# Side-chain replacements in a nanobody designed against YfcL

The target was YfcL, a small protein from Gammaproteobacteria. Its modelled binding site was largely helical, with acidic residues around a hydrophobic patch and a short loop alongside.

Target sequence: MNMIQQYEEKLSCLIDQMVETASDDELFAGGYLRGHISLSAAECELNGIASIDVMKEAVDTSIAQAQSELTPADQLIVKDMWQQLQSRTSV

Starting nanobody (VHH) sequence: EVQLLESGGGEVQPGGSLRLSCAASGFTISDYKMHWYRQAPGKQREWVSTIRRSGSTEYASSVKGRFTISRDNAKNTLYLQMSSLRAEDTAVYYCAKHSYDDETETGRTYWGQGTLVTVKP

A model of the two together, with the target as the first chain:
Amino acid sequence: MNMIQQYEEKLSCLIDQMVETASDDELFAGGYLRGHISLSAAECELNGIASIDVMKEAVDTSIAQAQSELTPADQLIVKDMWQQLQSRTSV
Amino acid sequence: EVQLLESGGGEVQPGGSLRLSCAASGFTISDYKMHWYRQAPGKQREWVSTIRRSGSTEYASSVKGRFTISRDNAKNTLYLQMSSLRAEDTAVYYCAKHSYDDETETGRTYWGQGTLVTVKP
Repeated sequence: MNMIQQYEEKLSCLIDQMVETASDDELFAGGYLRGHISLSAAECELNGIASIDVMKEAVDTSIAQAQSELTPADQLIVKDMWQQLQSRTSV
Repeated sequence: EVQLLESGGGEVQPGGSLRLSCAASGFTISDYKMHWYRQAPGKQREWVSTIRRSGSTEYASSVKGRFTISRDNAKNTLYLQMSSLRAEDTAVYYCAKHSYDDETETGRTYWGQGTLVTVKP
């Protein structure tokens, strides 16, 4: 399993933990974020990219392009969750 | 299979009123929070209003006090009552369902095809 796949698995595992006791809004946000993480990881792999920093930028871009699909409240939940995930996967 | 069908759009004069409907099938509307969005020509789609499972409601500041979201659970239908309409309210209006799919473990949005509201003198 390459570094991108390992990082994606780590993020997915953390999302599962966060949504286990979550509200309906947080469950949706976790699933929404999981979808964007998966798309970004696949894009990195197709382009031969192994950098976690580049993957994080791809996720940022993917979420930003899709913000019009979310309520303002859900945008904040997704943003906060993504920030927490990145913090918890850094040293 | 989730389907959302909007209706009730049309032409109206400034200050006028319209009621939009969204007939839902493939799910029970009262089990989910439901939304209205709109998209004016050349603009991004924007959120308008939400009704939660509890029945509590939320509105974008641009429509608060003028629009009312509601539902009829017996007819499985979502409504948007619009009043004091302005030219700026001209848009295609979409009903939307945000849901979590247990099979893919992802969140997704279901959209209707939209109904056009035009506010013209």

Residues are numbered sequentially along each chain, without an antibody numbering scheme. In the starting model, the binder's CDR1 and CDR2 loops formed salt bridges with target Asp24, Asp25 and Asp74. CDR3 lay against the target helix bearing Leu27, Phe28, Gly31 and Arg34, while framework residues met the target stretch from Glu69 to Pro72.

Each round altered the template, meaning the best design so far, and was judged against it. All structures and effects on binding were computed, and experiments would be needed to confirm them.

## Round 1: Glu105Lys

Glu105Lys, in CDR3, gave a better predicted binder and was carried forward. The glutamate had placed a negative charge near target Asp16. Lysine formed a salt bridge there instead, while keeping the packing and backbone hydrogen bond with target Arg34. Turning repulsion into attraction probably accounted for the gain.

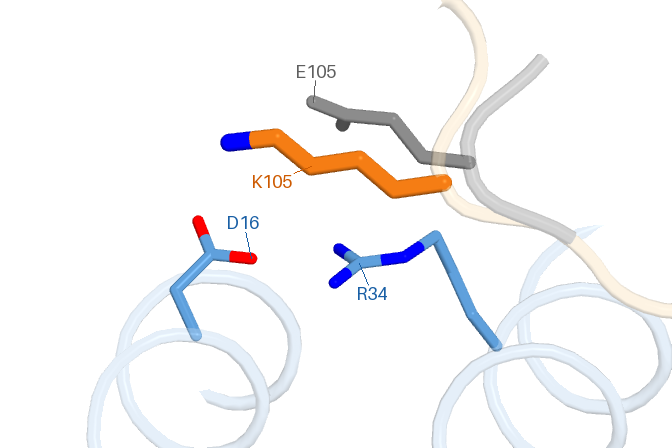
Glu105Lys, with the old side chain in gray, the new one in orange, and target Asp16 and Arg34 in blue. Dashes in these pictures mark polar contacts in a single prediction; the text follows the consensus of the predictions, so the two can differ.

## Round 2: Gly107Ile

With Gly107Ile in CDR3, predicted affinity was far lower. The glycine had made a backbone-to-backbone hydrogen bond with target Gly31, an approach that probably left little room for a side chain. The variant could not be placed reliably on the target, so its contacts were unknown.

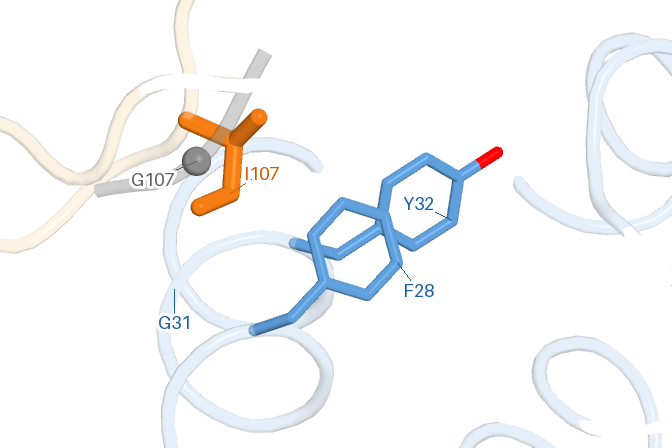
Gly107Ile beside target Phe28, Gly31 and Tyr32.

## Round 3: Tyr100Met and Lys105Asp

Together, the CDR3 replacements Tyr100Met and Lys105Asp were predicted to diminish binding greatly. In the template, the tyrosine rested on target Leu27 and Gly31, and the lysine paired with target Asp16. Aspartate plausibly restored the repulsion, but no dependable complex emerged, and the two effects could not be separated.

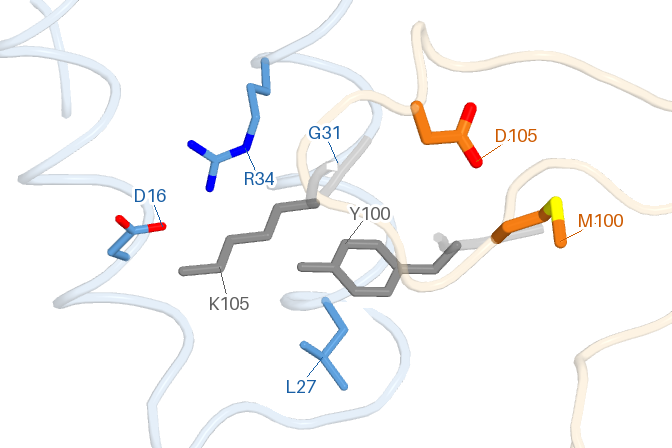
Tyr100Met and Lys105Asp with target Asp16, Leu27, Gly31 and Arg34.

## Round 4: His98Trp

His98Trp produced a far poorer predicted binder. This CDR3 histidine had packed against target Phe28 and formed hydrogen bonds with target Asp74 and the Glu69 backbone. Tryptophan's double ring may have been too large for the space, although the model was too uncertain to show this.

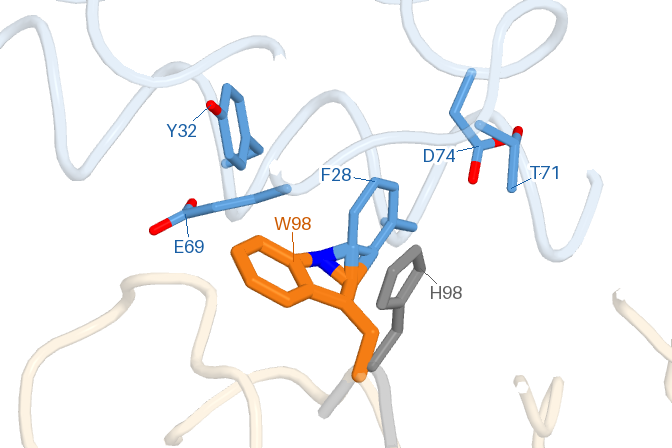
His98Trp among target Phe28, Tyr32, Glu69, Thr71 and Asp74.

## Round 5: Arg53Lys and Thr106Phe

When Arg53Lys in CDR2 was combined with Thr106Phe in CDR3, the modelled interface improved, and both entered the template. Lysine preserved the arginine's salt bridge with target Asp24. Threonine had only grazed target Gly31, Arg34 and Gly35, whereas phenylalanine lay against Arg34, Gly35 and Ser38. A glycine leaves a shallow spot on a helix that a ring can cover, so the added packing was a plausible cause, but neither replacement was tested alone.

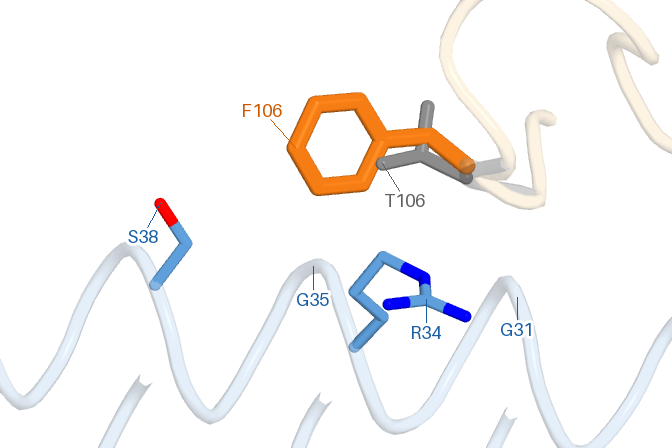
Thr106Phe with target Gly31, Arg34, Gly35 and Ser38.

## Round 6: Lys105Tyr

Lys105Tyr lowered predicted affinity. Tyrosine retained the backbone hydrogen bond and packing with target Arg34 but, being uncharged, lost the salt bridge to target Asp16. This suggested that the positive charge contributed something beyond the removal of a repulsion.

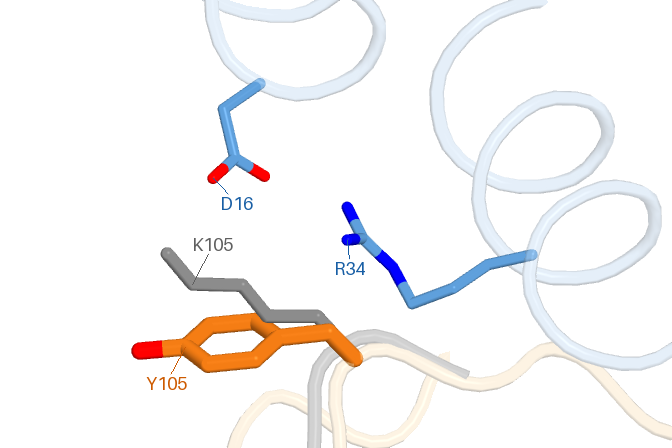
Lys105Tyr near target Asp16 and Arg34.

## Round 7: Phe106Leu and Gly107Pro

With Phe106Leu and Gly107Pro, the modelled interface deteriorated sharply. Leucine kept contact with target Arg34 but gave up Gly35 and Ser38. Proline, which has no backbone amide hydrogen, pressed against target Phe28, Gly31 and Tyr32 without the glycine's hydrogen bond to Gly31.

Farther away, binder Tyr37 lost its packing on target Leu70 and its hydrogen bond to the Thr71 backbone, and binder Lys53 parted from target Asp24. The pair of replacements may therefore have shifted the whole nanobody.

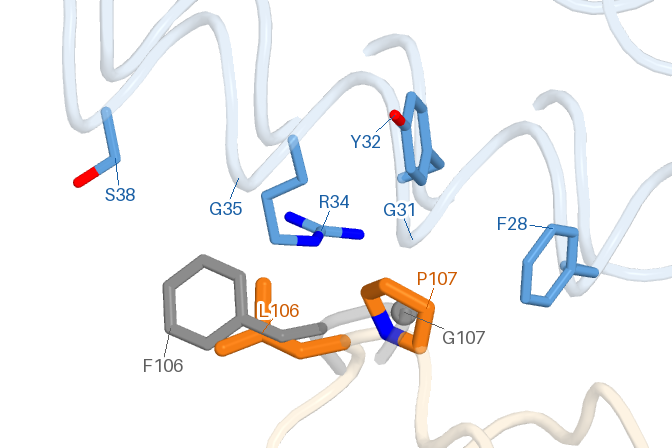
Phe106Leu and Gly107Pro with target Phe28, Gly31, Tyr32, Arg34, Gly35 and Ser38.

## Round 8: Gly107Trp

Gly107Trp was predicted to diminish binding severely. No trustworthy arrangement of the two proteins was obtained. The largest side chain probably could not fit where glycine had brought the binder's backbone within hydrogen-bonding distance of target Gly31.

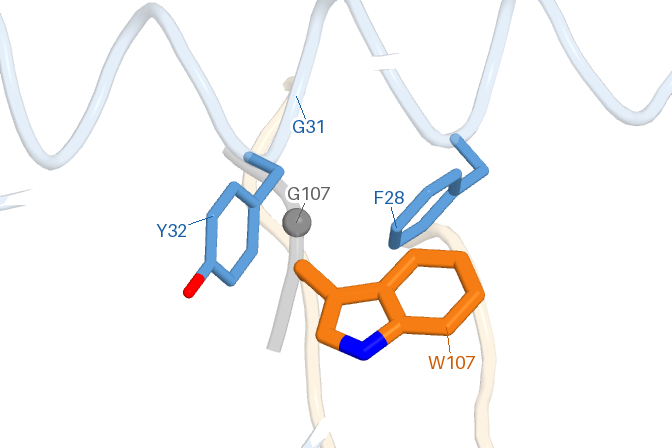
Gly107Trp next to target Phe28, Gly31 and Tyr32.

## Round 9: Gly107Ile

Gly107Ile, now made in the template containing Lys53 and Phe106, again gave a far poorer predicted binder. This time contacts could be examined: isoleucine lay against target Phe28, Gly31 and Tyr32, and the backbone hydrogen bond to Gly31 was gone.

In the binder framework, Trp47 gained a backbone hydrogen bond with target Ser68, and Thr50 met target Thr71. However, binder Tyr37 lost its contacts with target Leu70 and Thr71, as did binder Gln44 with target Ser68. The nanobody appeared to accommodate the side chain by settling into a less favorable position.

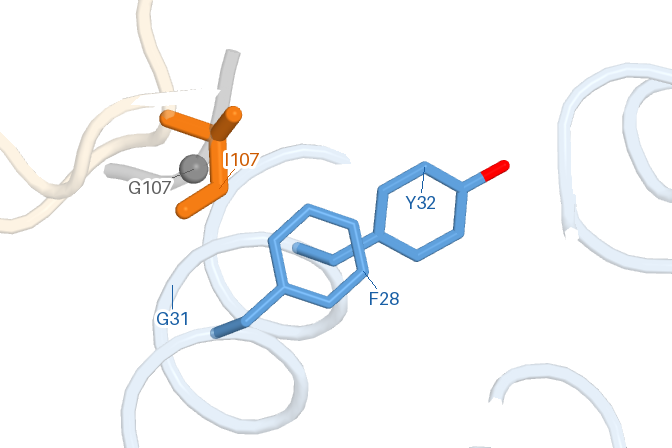
Gly107Ile with target Phe28, Gly31 and Tyr32.

## Round 10: His98Leu

His98Leu left predicted affinity about the same, and the template kept histidine. In this template the histidine packed against target Phe28 without its earlier hydrogen bonds. Leucine maintained that packing and also reached target Leu70, suggesting that a suitably shaped nonpolar side chain could do the same job.

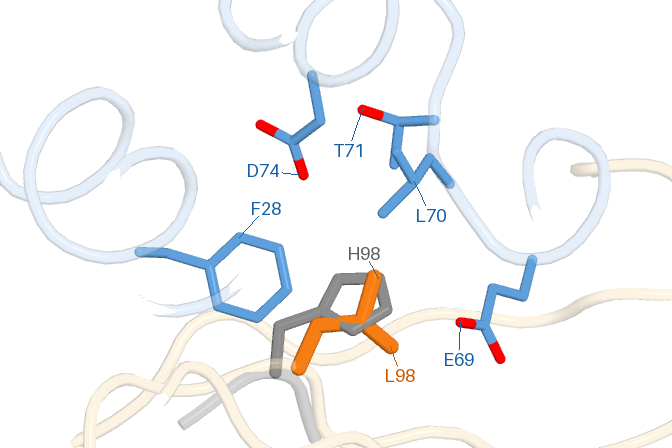
His98Leu among target Phe28, Glu69, Leu70, Thr71 and Asp74.

## Round 11: His98Val

After His98Val, predicted affinity was much lower. Valine still touched target Phe28, but binder Tyr37 no longer rested on target Leu70. Valine is shorter than histidine or leucine and branches closer to the backbone, so it may have supported the neighboring packing less well.

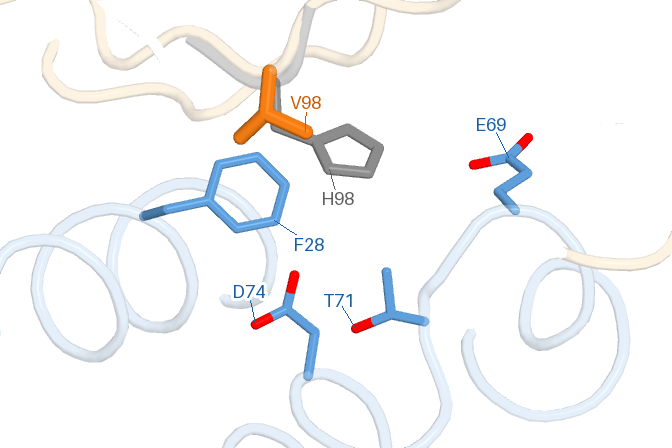
His98Val with target Phe28, Glu69, Thr71 and Asp74.

## Round 12: Arg108Leu

Arg108Leu, in CDR3, gave a comparable predicted binder and was not adopted. Arginine and leucine each made only glancing contact with target Phe28, which probably explained why removing the charge mattered so little.

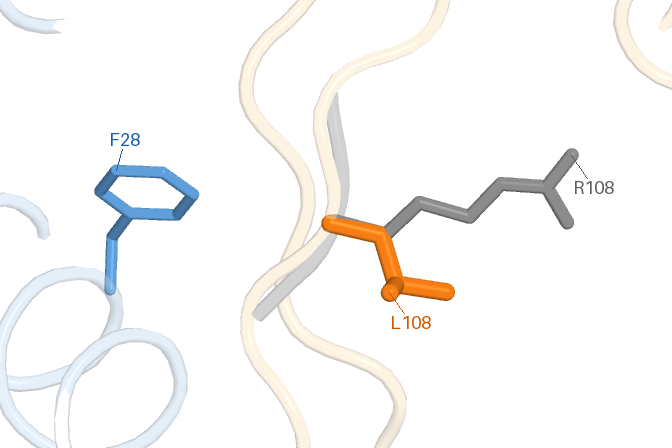
Arg108Leu near target Phe28.

## Round 13: His98Trp

When His98Trp was repeated in the current template, the modelled interface deteriorated greatly. Tryptophan kept the contact with target Phe28, but binder Tyr37 lost its hold on target Leu70 and the Thr71 backbone, and binder Gln44 separated from target Ser68. As with valine, a poor fit here seemed to disturb the framework contacts.

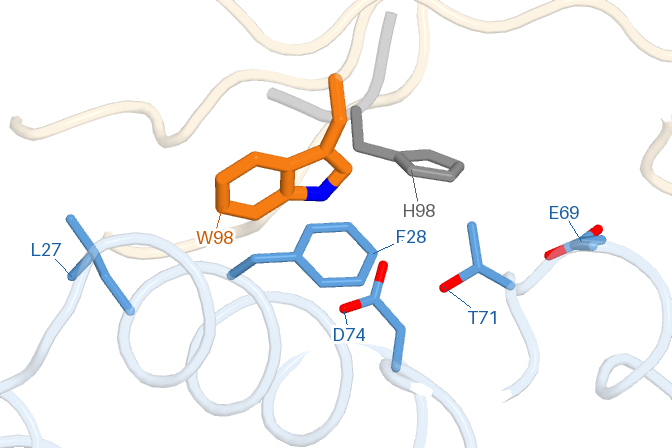
His98Trp with target Leu27, Phe28, Glu69, Thr71 and Asp74.

## Round 14: Phe106Ile

Predicted affinity after Phe106Ile was essentially unchanged, so phenylalanine stayed. Isoleucine covered target Arg34 and Gly35 but did not reach Ser38. Apparently neither an aromatic ring nor that last contact was required.

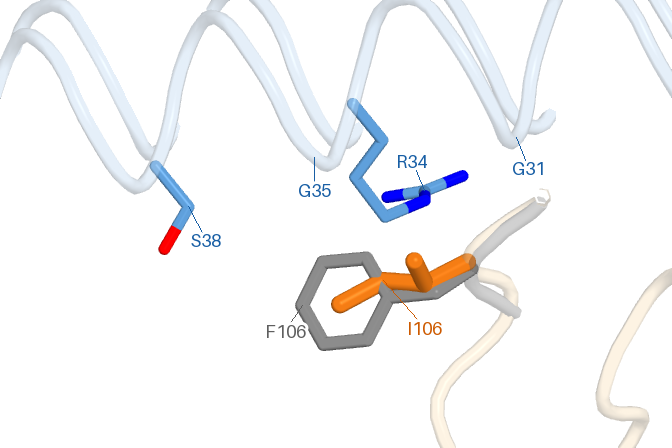
Phe106Ile beside target Gly31, Arg34, Gly35 and Ser38.

## Round 15: Tyr100Val and Lys105His

Combining Tyr100Val with Lys105His yielded a poorer predicted binder. Valine stayed against target Leu27 and exchanged Gly31 for Phe28. Histidine packed against target Arg34 but lost both the backbone hydrogen bond to it and the salt bridge with target Asp16. Binder His98 regained a hydrogen bond to the backbone of target Glu69. The missing salt bridge probably contributed to the decline, while the valine's share was unknown.

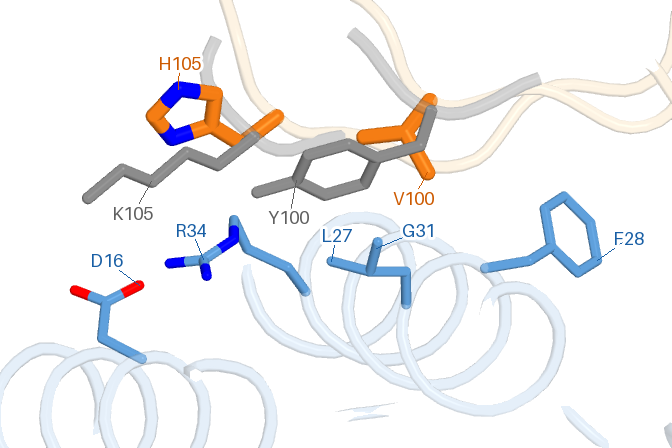
Tyr100Val and Lys105His with target Asp16, Leu27, Phe28, Gly31 and Arg34.

## Round 16: Lys33Ile

The CDR1 replacement Lys33Ile was predicted to diminish binding. Lysine had formed salt bridges with target Asp25 and Asp74, whereas isoleucine merely brushed Asp24 and Asp25. A hydrocarbon side chain offers no partner for these acidic groups, the likely reason for the loss.

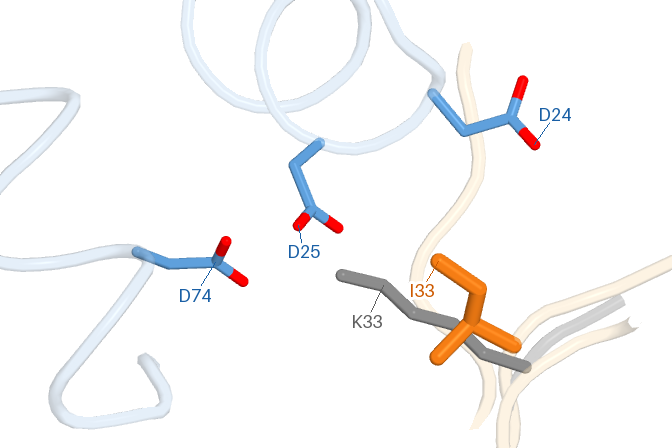
Lys33Ile near target Asp24, Asp25 and Asp74.

## Round 17: His98Tyr and Lys105Gly

With His98Tyr and Lys105Gly, predicted affinity was lower. Tyrosine kept the contact with target Phe28, added packing on Leu70 and Asp74, and formed a hydrogen bond to the Thr71 backbone. Glycine retained the backbone hydrogen bond to target Arg34 but lost the packing there and the salt bridge with Asp16. Those losses could have masked a benefit from tyrosine, but extra contacts alone did not establish one.

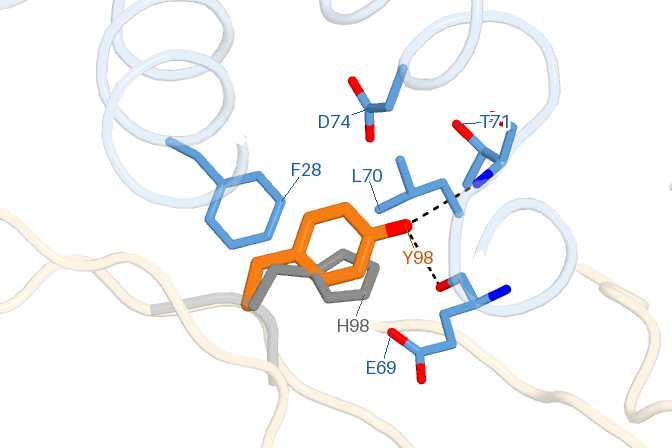
His98Tyr among target Phe28, Glu69, Leu70, Thr71 and Asp74.

## Round 18: Asp102Tyr

Asp102Tyr, in CDR3, was predicted to boost binding and joined the template. Aspartate had made no lasting contact with the target, while tyrosine settled against target Leu27, which binder Tyr100 also touched. Fuller coverage of this hydrophobic residue probably helped, as might the removal of a negative charge near an acidic surface.

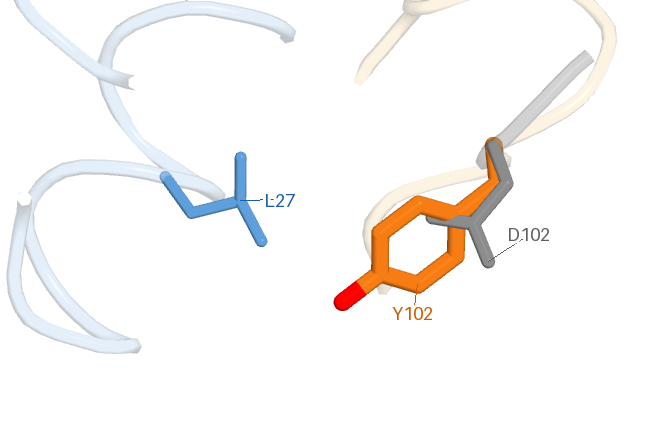
Asp102Tyr beside target Leu27.

## Round 19: Lys105Trp

With Lys105Trp, the modelled interface deteriorated. Tryptophan preserved the packing and backbone hydrogen bond with target Arg34 but lost the salt bridge to Asp16. As with tyrosine at this position, aromatic bulk apparently could not substitute for charge.

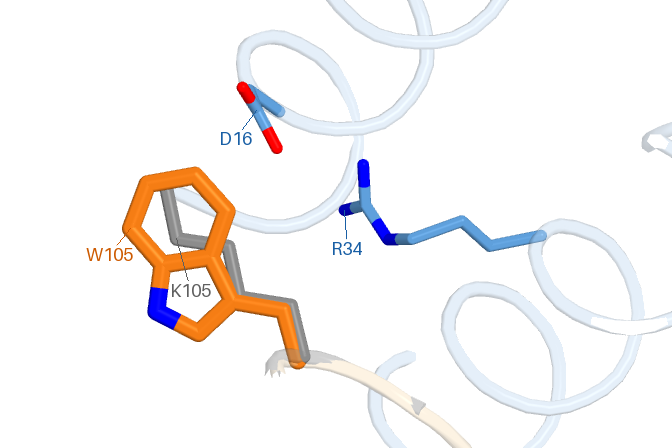
Lys105Trp with target Asp16 and Arg34.

## What the predictions favor against YfcL

The best design overall came from round 18 and carried Arg53Lys, Asp102Tyr, Glu105Lys and Thr106Phe. It was a far better predicted binder than the starting nanobody, and its interface was modelled with confidence.

Final sequence: EVQLLESGGGEVQPGGSLRLSCAASGFTISDYKMHWYRQAPGKQREWVSTIRKSGSTEYASSVKGRFTISRDNAKNTLYLQMSSLRAEDTAVYYCAKHSYDYETKFGRTYWGQGTLVTVKP

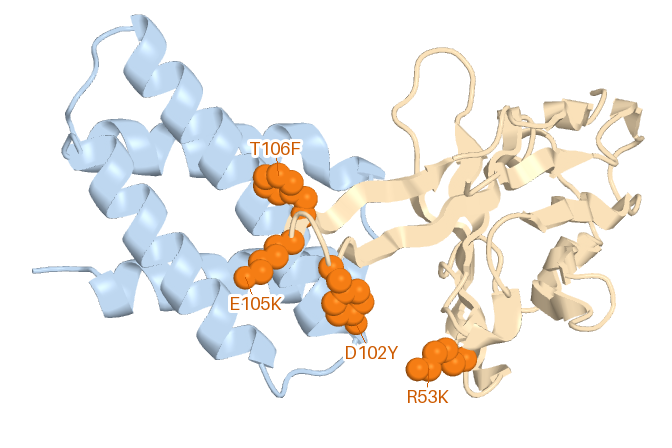
The final complex, with the target in pale blue, the binder in pale orange, and side chains that differ from the start as orange spheres.

The predictions favor positive side chains opposite the target's aspartates: lysine at binder position 105 for Asp16, and at position 33 for Asp25 and Asp74. Binder Arg52 and Lys53 also formed salt bridges, although their individual contributions were not tested. Along the target helix, the models favor tyrosine at binder position 102 against Leu27 and accept phenylalanine or isoleucine at 106. Binder Tyr100 shared in this packing but was never replaced alone.

Shape appears to matter most at binder positions 107 and 98. The predictions favor glycine at 107, allowing the backbone to meet target Gly31, and histidine or leucine at 98 against target Phe28. They argue against larger residues at 107, valine or tryptophan at 98, loss of the positive charge at 33 or 105, and changes that pull binder Tyr37 away from target Leu70 and Thr71.